# Design notebook: a helical minibinder against an ArsR family regulator

## The two chains and the site

The target is an ArsR family transcriptional regulator from Gammaproteobacteria, and the chain used here may be only one domain of it. The binder is a minibinder of 94 residues.

Target sequence: MSMKILSAKDKEILEVLQNDADITNAELAKQIGLSQSAALGRVKNLKNDGLIHGIYAKLDANQLGYSLHVFVYIKLSNQAKETLSYLEGAVKMNSRVQDCFRMTGDYDYALRLLLQETVDLEYFLTHELSRIPHIASIRTEVAMKCIKQDTSLAL

Starting binder sequence: MEEEARKYKERFEEIMEEEKPDKELLRELIREMKEVLPSESALVQQLFVMLDKLYEAVALDLGLTRYRLKKMGRYISEVFDEVEEEFKRLEEAQ

Here is the predicted structure of the unmutated complex.
Amino acid sequence: MSMKILSAKDKEILEVLQNDADITNAELAKQIGLSQSAALGRVKNLKNDGLIHGIYAKLDANQLGYSLHVFVYIKLSNQAKETLSYLEGAVKMNSRVQDCFRMTGDYDYALRLLLQETVDLEYFLTHELSRIPHIASIRTEVAMKCIKQDTSLAL
Amino acid sequence: MEEEARKYKERFEEIMEEEKPDKELLRELIREMKEVLPSESALVQQLFVMLDKLYEAVALDLGLTRYRLKKMGRYISEVFDEVEEEFKRLEEAQ
Repeated sequence: MSMKILSAKDKEILEVLQNDADITNAELAKQIGLSQSAALGRVKNLKNDGLIHGIYAKLDANQLGYSLHVFVYIKLSNQAKETLSYLEGAVKMNSRVQDCFRMTGDYDYALRLLLQETVDLEYFLTHELSRIPHIASIRTEVAMKCIKQDTSLAL
Repeated sequence: MEEEARKYKERFEEIMEEEKPDKELLRELIREMKEVLPSESALVQQLFVMLDKLYEAVALDLGLTRYRLKKMGRYISEVFDEVEEEFKRLEEAQ
């Protein structure tokens, strides 16, 4: 993996865009003290280098009825490559799963689900997770309240 | 094998560019990939699982939006990239 040195100006661009990607190129250029053509070129390079994966609207999950935050911890009975690959592939294709991490502790995976109703959780556990072979145990915890959820990077 | 995986990724991405991906083209691609790519690779196995689930969604016409299909395709493309990188490393070690 080759990492380019990130200039101070590129860091400024990323800082602005991660907080307000709806900004016009003219306004971005003004805020960071570059010409419009220079700003455009730098943003293009950041996208081409893969530092900006995409631009998406940040939605208010609670107002849209997605208020059920669930953490599911999975322990597998074996660590065979086939078992891991099946679970990871299945999780990547499941829209109910917002995050999945391979863990170092007592559990092998931690999943974060964001759901509308408890019936969605029941469906996930009984119809989707149940199809994954070699699950030894599952621990499910429902978050009582979301205190902070921040996707920004400290640049 | 890196070149083969790259060609399969390109075919996959062409299939997914259509508003309604052609399920027969996707089926044929998956069949060829399972015949050619080494199944002992954990990344290849993960790719096959993801492709099978995508095919099921397309073939059963599960009512997925264009954007949802694009998102599923993006995850698959990312695993294609990992497969290509794995094969590159293995071939360079020879």

No binding has been measured for anything described here; structures and outcomes alike are computed.

The site lies mostly on the target's helices. It runs from Lys81 and Glu82 through Ser85, Tyr86, Glu88, Gly89 and Ala90 to Lys92 and Met93, with Arg131 close by and Tyr56 contributing from a loop. It is a mixed surface: charged residues surround a few apolar ones, and Gly89 and Ala90 offer little side chain of their own.

The binder meets it with helices 3 and 4. In the starting model, binder Ala42 rests against target Lys81, Gln45 reaches Glu82 and Ser85, and Gln46 sits among Ser85, Glu88, Gly89 and Lys92. Further along helix 3, Val49 covers Tyr86 and Gly89, Met50 covers Gly89, Lys92 and Met93, and Lys53 lies over Ala90 and Met93. From helix 4, Met72 and Ile76 both press on Met93. Each round below is compared with the working design, meaning the best one so far.

## Helix 1 and the start of helix 3

Round 1 makes the substitution Glu2Val in the binder's first helix. It is predicted to bind better, and becomes the working design. Neither the old glutamate nor the new valine has a lasting contact with the target. Elsewhere, binder Gln46 loses a hydrogen bond to target Glu88, and Val49 loses its contact with Gly89. The contacts therefore do not explain the gain.

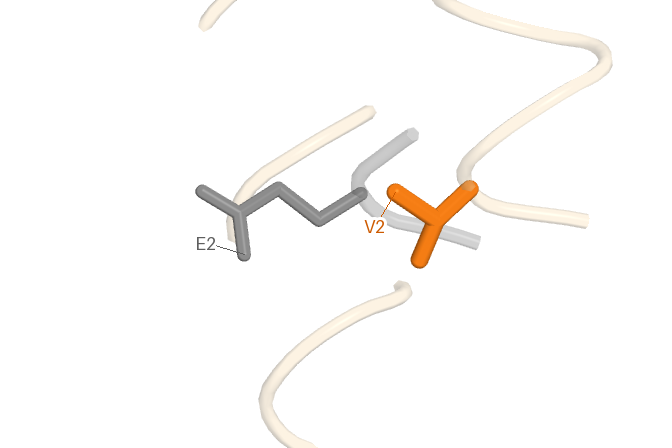
Close-up of Glu2Val, with the old side chain in gray and the new one in orange; target residues would be blue, but none is close enough to be drawn. These views use one predicted model apiece and draw its polar contacts as dashes; only those that persist from model to model count as bonds in the text.

Round 2 combines Gln45Asp on helix 3 with Tyr75Phe on helix 4. The pair is a poorer predicted binder, so the working design stays. Gln45 had lain against target Glu82; Asp45 instead forms a salt bridge with target Lys81. Phe75 touches target Lys92 only lightly, just as Tyr75 did. Gln46 and Val49 even gain contacts, so the contact list does not account for the loss. One possible cost is a negative charge placed near Glu82, but the two substitutions are not separated.

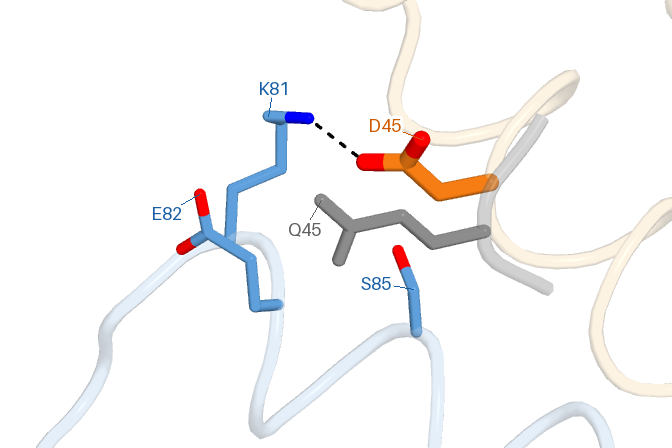
Close-up of Gln45Asp with target residues Lys81, Glu82 and Ser85.

Round 3 brings in Glu40Phe, in the loop before helix 3, and Leu54Gly, within that helix. Together they are expected to hurt binding badly, and the working design is kept. Before the change, binder Glu40 only grazes target Glu82 and Leu54 only grazes Met93. Afterward the model no longer places the binder with confidence, so there are no new contacts to trust. Since little direct contact was at stake, the damage may lie within the binder: glycine takes away a large apolar side chain and tends to loosen a helix. The share due to Phe40 is unknown.

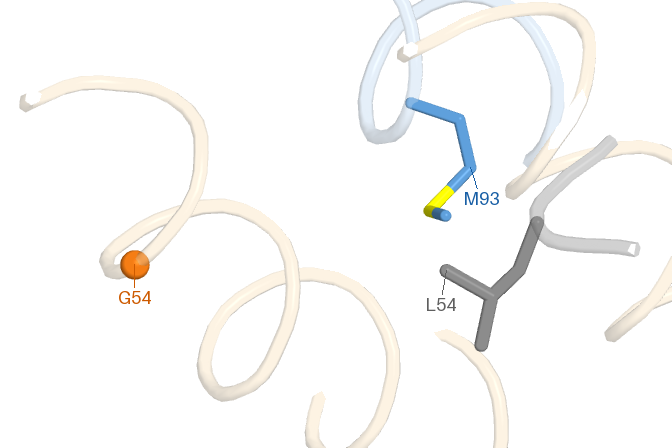
Close-up of Leu54Gly, the variant laid onto the earlier design's pose, with target residue Met93.

Round 4 pairs Gln46Asn with Val49Phe, both on helix 3. This is predicted to impair binding, and the working design does not change. Binder Gln46 had touched target Ser85, Glu88 and Gly89 and made a hydrogen bond to Lys92; the shorter Asn46 keeps only Ser85. Phe49 does the opposite, holding on to target Tyr86 and adding Gly89 and Ala90. Around them, Ala42 loses a backbone hydrogen bond to Ser85, and Gln45 and Lys53 lose their contacts with Glu82 and Ala90. A larger ring at 49 does not make up for these losses, though the pair leaves open which substitution causes them.

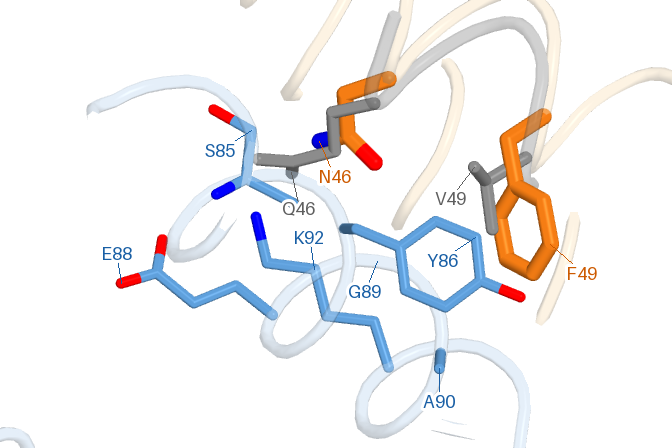
Close-up of Gln46Asn and Val49Phe with target residues Ser85, Tyr86, Glu88, Gly89, Ala90 and Lys92.

## Positions 42 to 56 of helix 3, and helix 4 beside them

Round 5 joins Lys20Glu, in a loop, to Lys53Tyr, on helix 3. The result is predicted to bind better, and both substitutions are carried forward. Residue 20 has no steady contact with the target before or after. Binder Lys53 had lain over target Ala90 and Met93 with its positive charge close to that of Arg131. Tyr53 keeps the two apolar contacts and also lies against Arg131, while binder Glu56 gains a salt bridge with the same arginine. Relief from like charges is a plausible reason, although Lys20Glu is not tested apart.

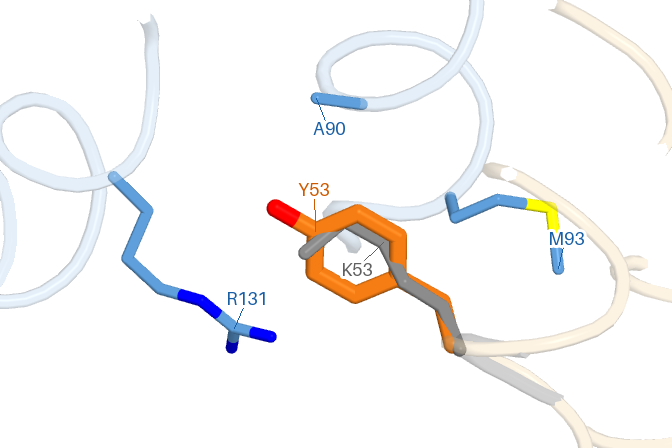
Close-up of Lys53Tyr with target residues Ala90, Met93 and Arg131.

Round 6 sets Leu54Glu on helix 3 alongside Ile76Leu on helix 4. The combination is computed to be highly unfavorable and is not kept. In the working design, binder Leu54 lightly touches target Met93, while Ile76 presses on it firmly. The variant has no reliable placement on the target. A charge where an apolar side chain had been is the more drastic of the two changes, so Glu54 is the likelier culprit, but this round cannot prove it.

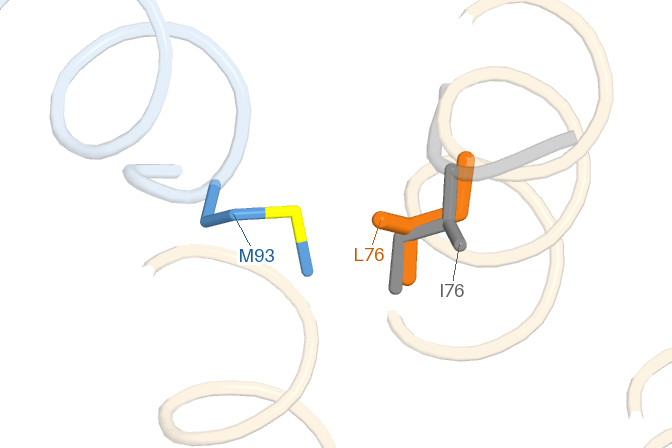
Close-up of Ile76Leu, the variant laid onto the earlier design's pose, with target residue Met93.

Round 7 introduces two glutamates on helix 3, Ala42Glu and Val49Glu. Binding is predicted to be far worse, and the working design stands. Binder Ala42 had rested on target Lys81, with its backbone hydrogen-bonded to Ser85, and Val49 had covered Tyr86. With both replaced, the model finds no dependable pose. Both sites exchange a small apolar side chain for a longer, charged one, which probably suits such close packing poorly; how much each contributes is not shown.

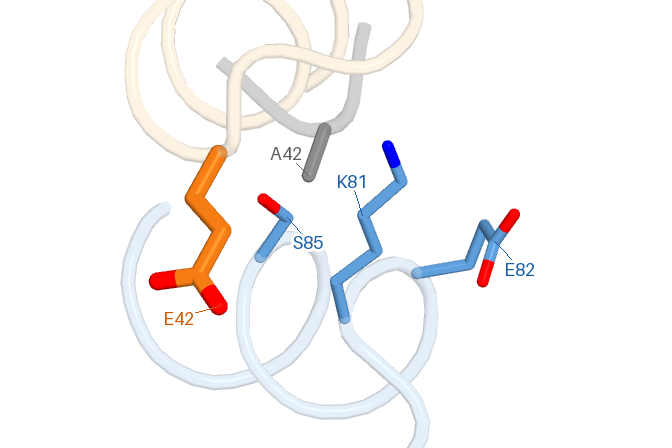
Close-up of Ala42Glu with target residues Lys81, Glu82 and Ser85.

## Around target Ser95 and Arg131

Round 8 is a single substitution on helix 4, Arg68Gln. Predicted binding is essentially unchanged, and the working design is retained. Binder Arg68 had only skimmed target Ser95, and Gln68 has no steady contact at all. Giving up so faint a touch seems to cost little.

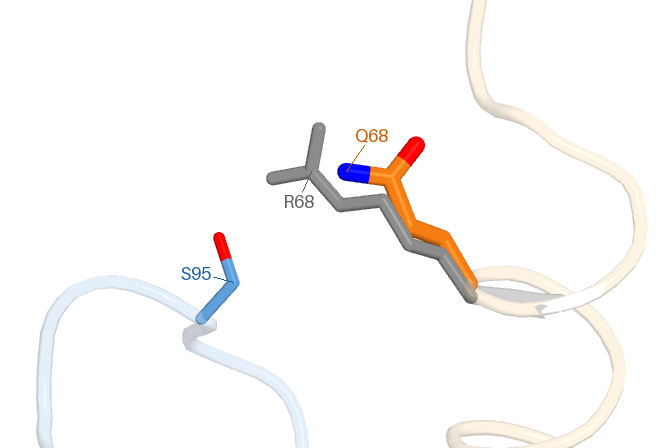
Close-up of Arg68Gln with target residue Ser95.

Round 9 reverses a charge on helix 3 with Glu56Arg. It is predicted to bind worse and is dropped. Binder Glu56 had formed a salt bridge with target Arg131; Arg56 puts a second positive charge beside it. Attraction gives way to repulsion, which is a reasonable explanation for the loss.

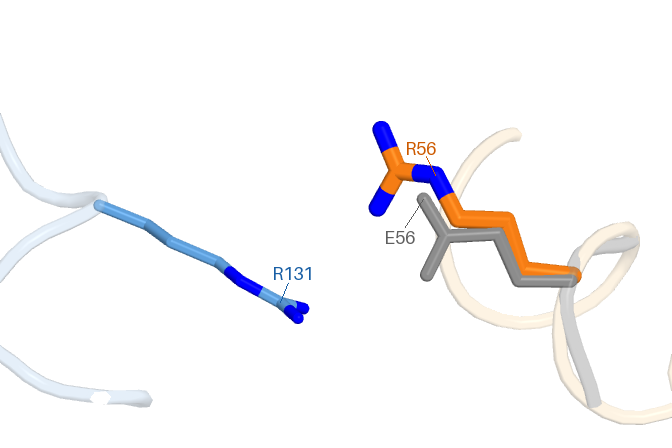
Close-up of Glu56Arg with target residue Arg131.

Round 10 keeps the charge at that position but shortens the side chain, with Glu56Asp. This too is a poorer predicted binder, and Glu56 remains. Asp56 still makes the salt bridge with target Arg131, yet binder Gln46 loses its hydrogen bond to the backbone of Ser85. Negative charge alone is evidently not enough in the model; the shorter reach of aspartate may hold the neighborhood less well.

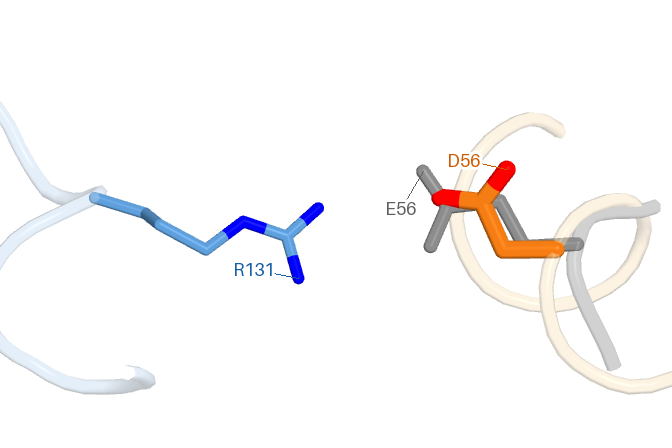
Close-up of Glu56Asp with target residue Arg131.

## The middle of helix 3

Round 11 returns to position 53 with Tyr53Ile. The substitution is expected to hurt binding, so tyrosine stays. Ile53 still covers target Ala90 and Met93 but no longer reaches Arg131. Its smaller, non-aromatic side chain probably gives up useful contact there.

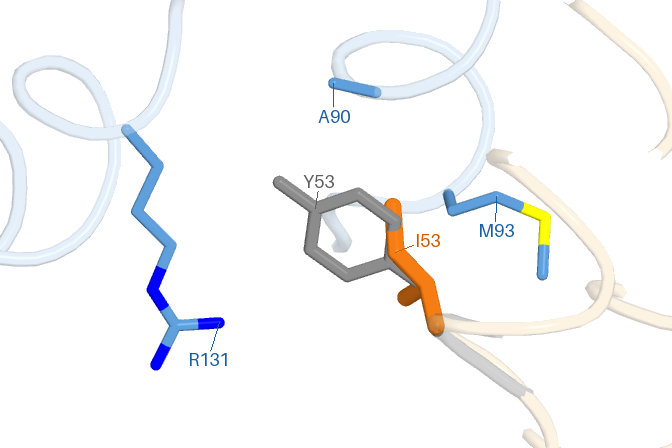
Close-up of Tyr53Ile with target residues Ala90, Met93 and Arg131.

Round 12 combines Val49Ile with Tyr53Phe. The pair is predicted to impair binding, and the working design is unchanged. Both new side chains keep the old partners: Ile49 lies on target Tyr86, and Phe53 on Ala90, Met93 and Arg131. Binder Gln46, however, exchanges its hydrogen bond to the Ser85 backbone for one to Glu88. Phe53 lacks tyrosine's polar hydroxyl, which may matter, but the extra bulk of Ile49 could equally be to blame.

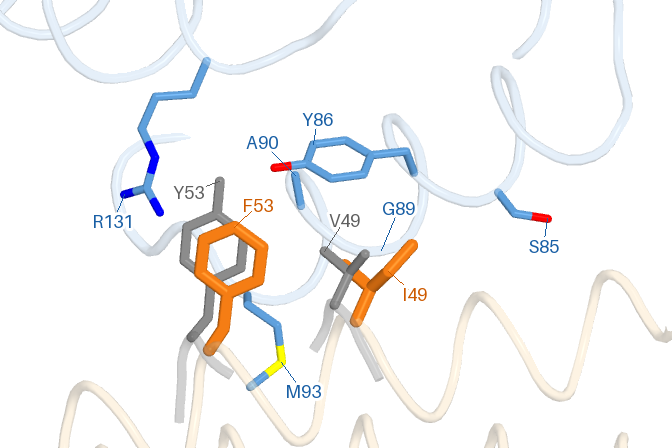
Close-up of Tyr53Phe and Val49Ile with target residues Ser85, Tyr86, Gly89, Ala90, Met93 and Arg131.

Round 13 tries Gln46Asn by itself. It is predicted to bind far worse, and Gln46 is kept. That glutamine's side chain makes hydrogen bonds to the backbone of target Ser85 and to Lys92, and it also lies against Ser85, Glu88 and Gly89. The asparagine variant has no trustworthy pose. Asparagine carries the same amide on a shorter side chain, so length is the likely difference. This round isolates the substitution that came with Val49Phe in round 4.

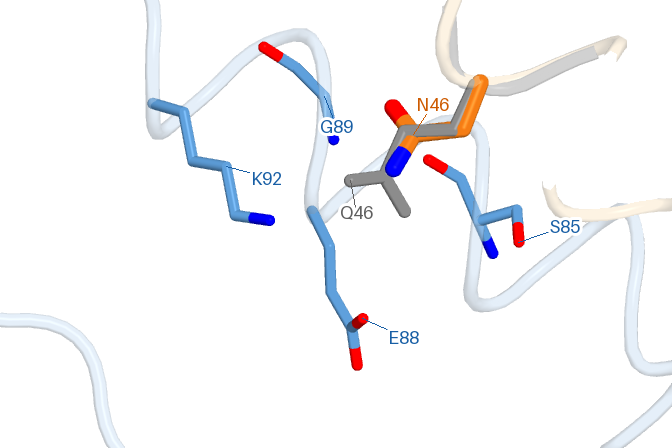
Close-up of Gln46Asn, the variant laid onto the earlier design's pose, with target residues Ser85, Glu88, Gly89 and Lys92.

## Where helices 3 and 4 meet the target together

Round 14 places Glu56Tyr on helix 3 and Tyr75Met on helix 4. Together they are computed to be strongly unfavorable, and neither is adopted. Binder Glu56 had its salt bridge with target Arg131, while Tyr75 only brushed Lys92. The altered design is not placed with confidence. Tyrosine cannot supply the negative charge that Glu56 offers Arg131, which may explain part of the loss; the effect of Met75 is not isolated.

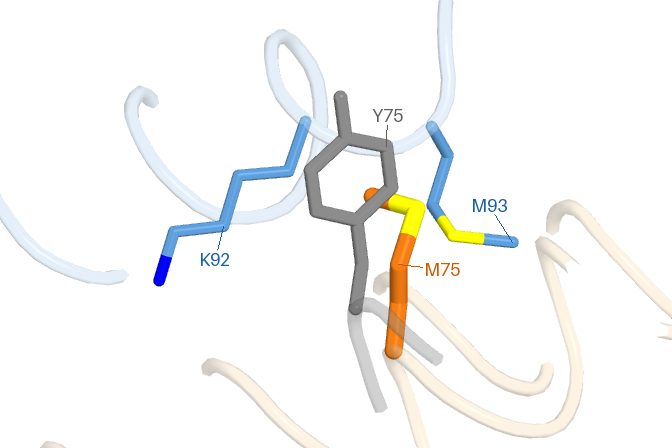
Close-up of Tyr75Met with target residues Lys92 and Met93.

Round 15 couples Tyr53Arg with Ile76Gly. Predicted binding falls sharply, and the working design remains in place. Binder Tyr53 had covered target Ala90, Met93 and Arg131, and Ile76 had pressed on Met93. No reliable pose survives the change. Arginine would bring a positive charge toward Arg131, and glycine has no side chain to cover Met93; either could do harm, and the round does not divide the blame.

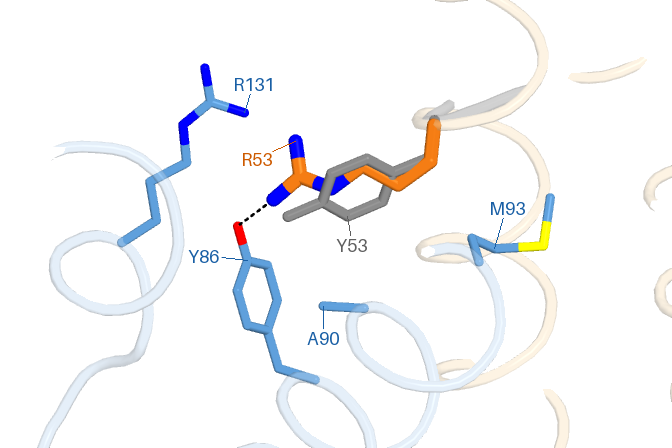
Close-up of Tyr53Arg with target residues Tyr86, Ala90, Met93 and Arg131.

## The loop before helix 4

Round 16 joins Leu64Pro, in the loop, to Arg68Glu, on helix 4. It is predicted to improve binding, and both substitutions enter the working design. Residue 64 has no steady contact with the target in either form, and Glu68 gives up the faint touch on target Ser95 that Arg68 had. Contacts do not explain the gain. Proline can stiffen a loop, which is one possibility, but the pair is not separated.

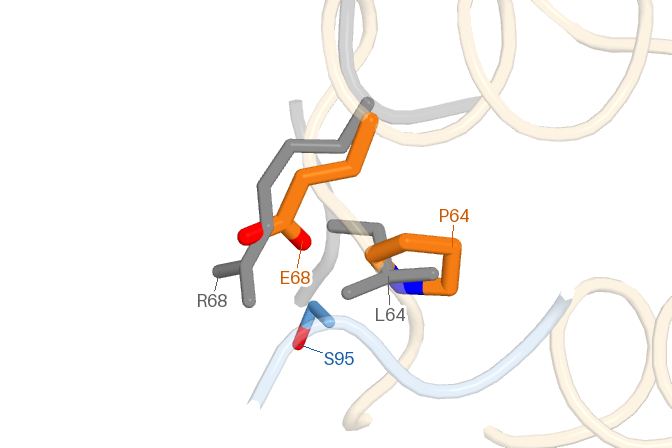
Close-up of Arg68Glu and Leu64Pro with target residue Ser95.

## The finished design

The overall best is the design from round 16. It carries Glu2Val, Lys20Glu, Lys53Tyr, Leu64Pro and Arg68Glu, and is predicted to bind far better than the starting design, with a confidently modelled interface.

Final binder sequence: MVEEARKYKERFEEIMEEEEPDKELLRELIREMKEVLPSESALVQQLFVMLDYLYEAVALDLGPTRYELKKMGRYISEVFDEVEEEFKRLEEAQ

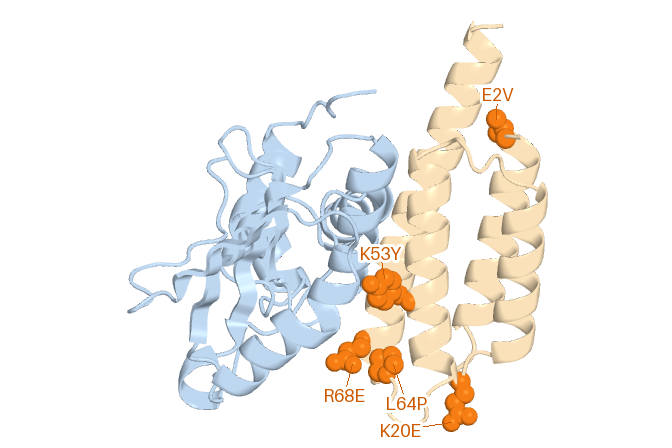
The whole final complex, with the target in pale blue, the binder in pale orange, and the side chains that differ from the start as orange spheres.

## What this target wants from a binder

The predictions favor a helix whose side chains change character along the site. Near target Lys81 and Ser85, they favor a small residue, Ala42, and a glutamine at 46 long enough to reach both Ser85 and Lys92. Asparagine at 46 is the clearest single warning, since it fares far worse on its own. Over target Tyr86, valine at 49 is the best choice seen, although phenylalanine, isoleucine and glutamate were each tried only alongside another substitution.

Around Ala90, Met93 and Arg131, the predictions favor tyrosine at 53. Isoleucine is worse when tested alone; phenylalanine and arginine also lose, but in company. Beside it, glutamate at 56 suits Arg131: arginine and even aspartate are worse as single substitutions. Positive charge near Arg131 is best avoided.

Target Met93 is covered by apolar side chains, Met50, Met72 and Ile76. Leu54 adds little direct contact, but both designs that replaced it did far worse, so keeping it is prudent. The evidence on Ile76 is equally tied to partner substitutions.

Finally, some predicted gains come with substitutions that hardly touch the target, at positions 2, 64 and 68. Only Glu2Val was tested alone, and at 68 glutamine made no real difference. The model supports these changes without showing why, so they are weaker guides than the contacts of helix 3.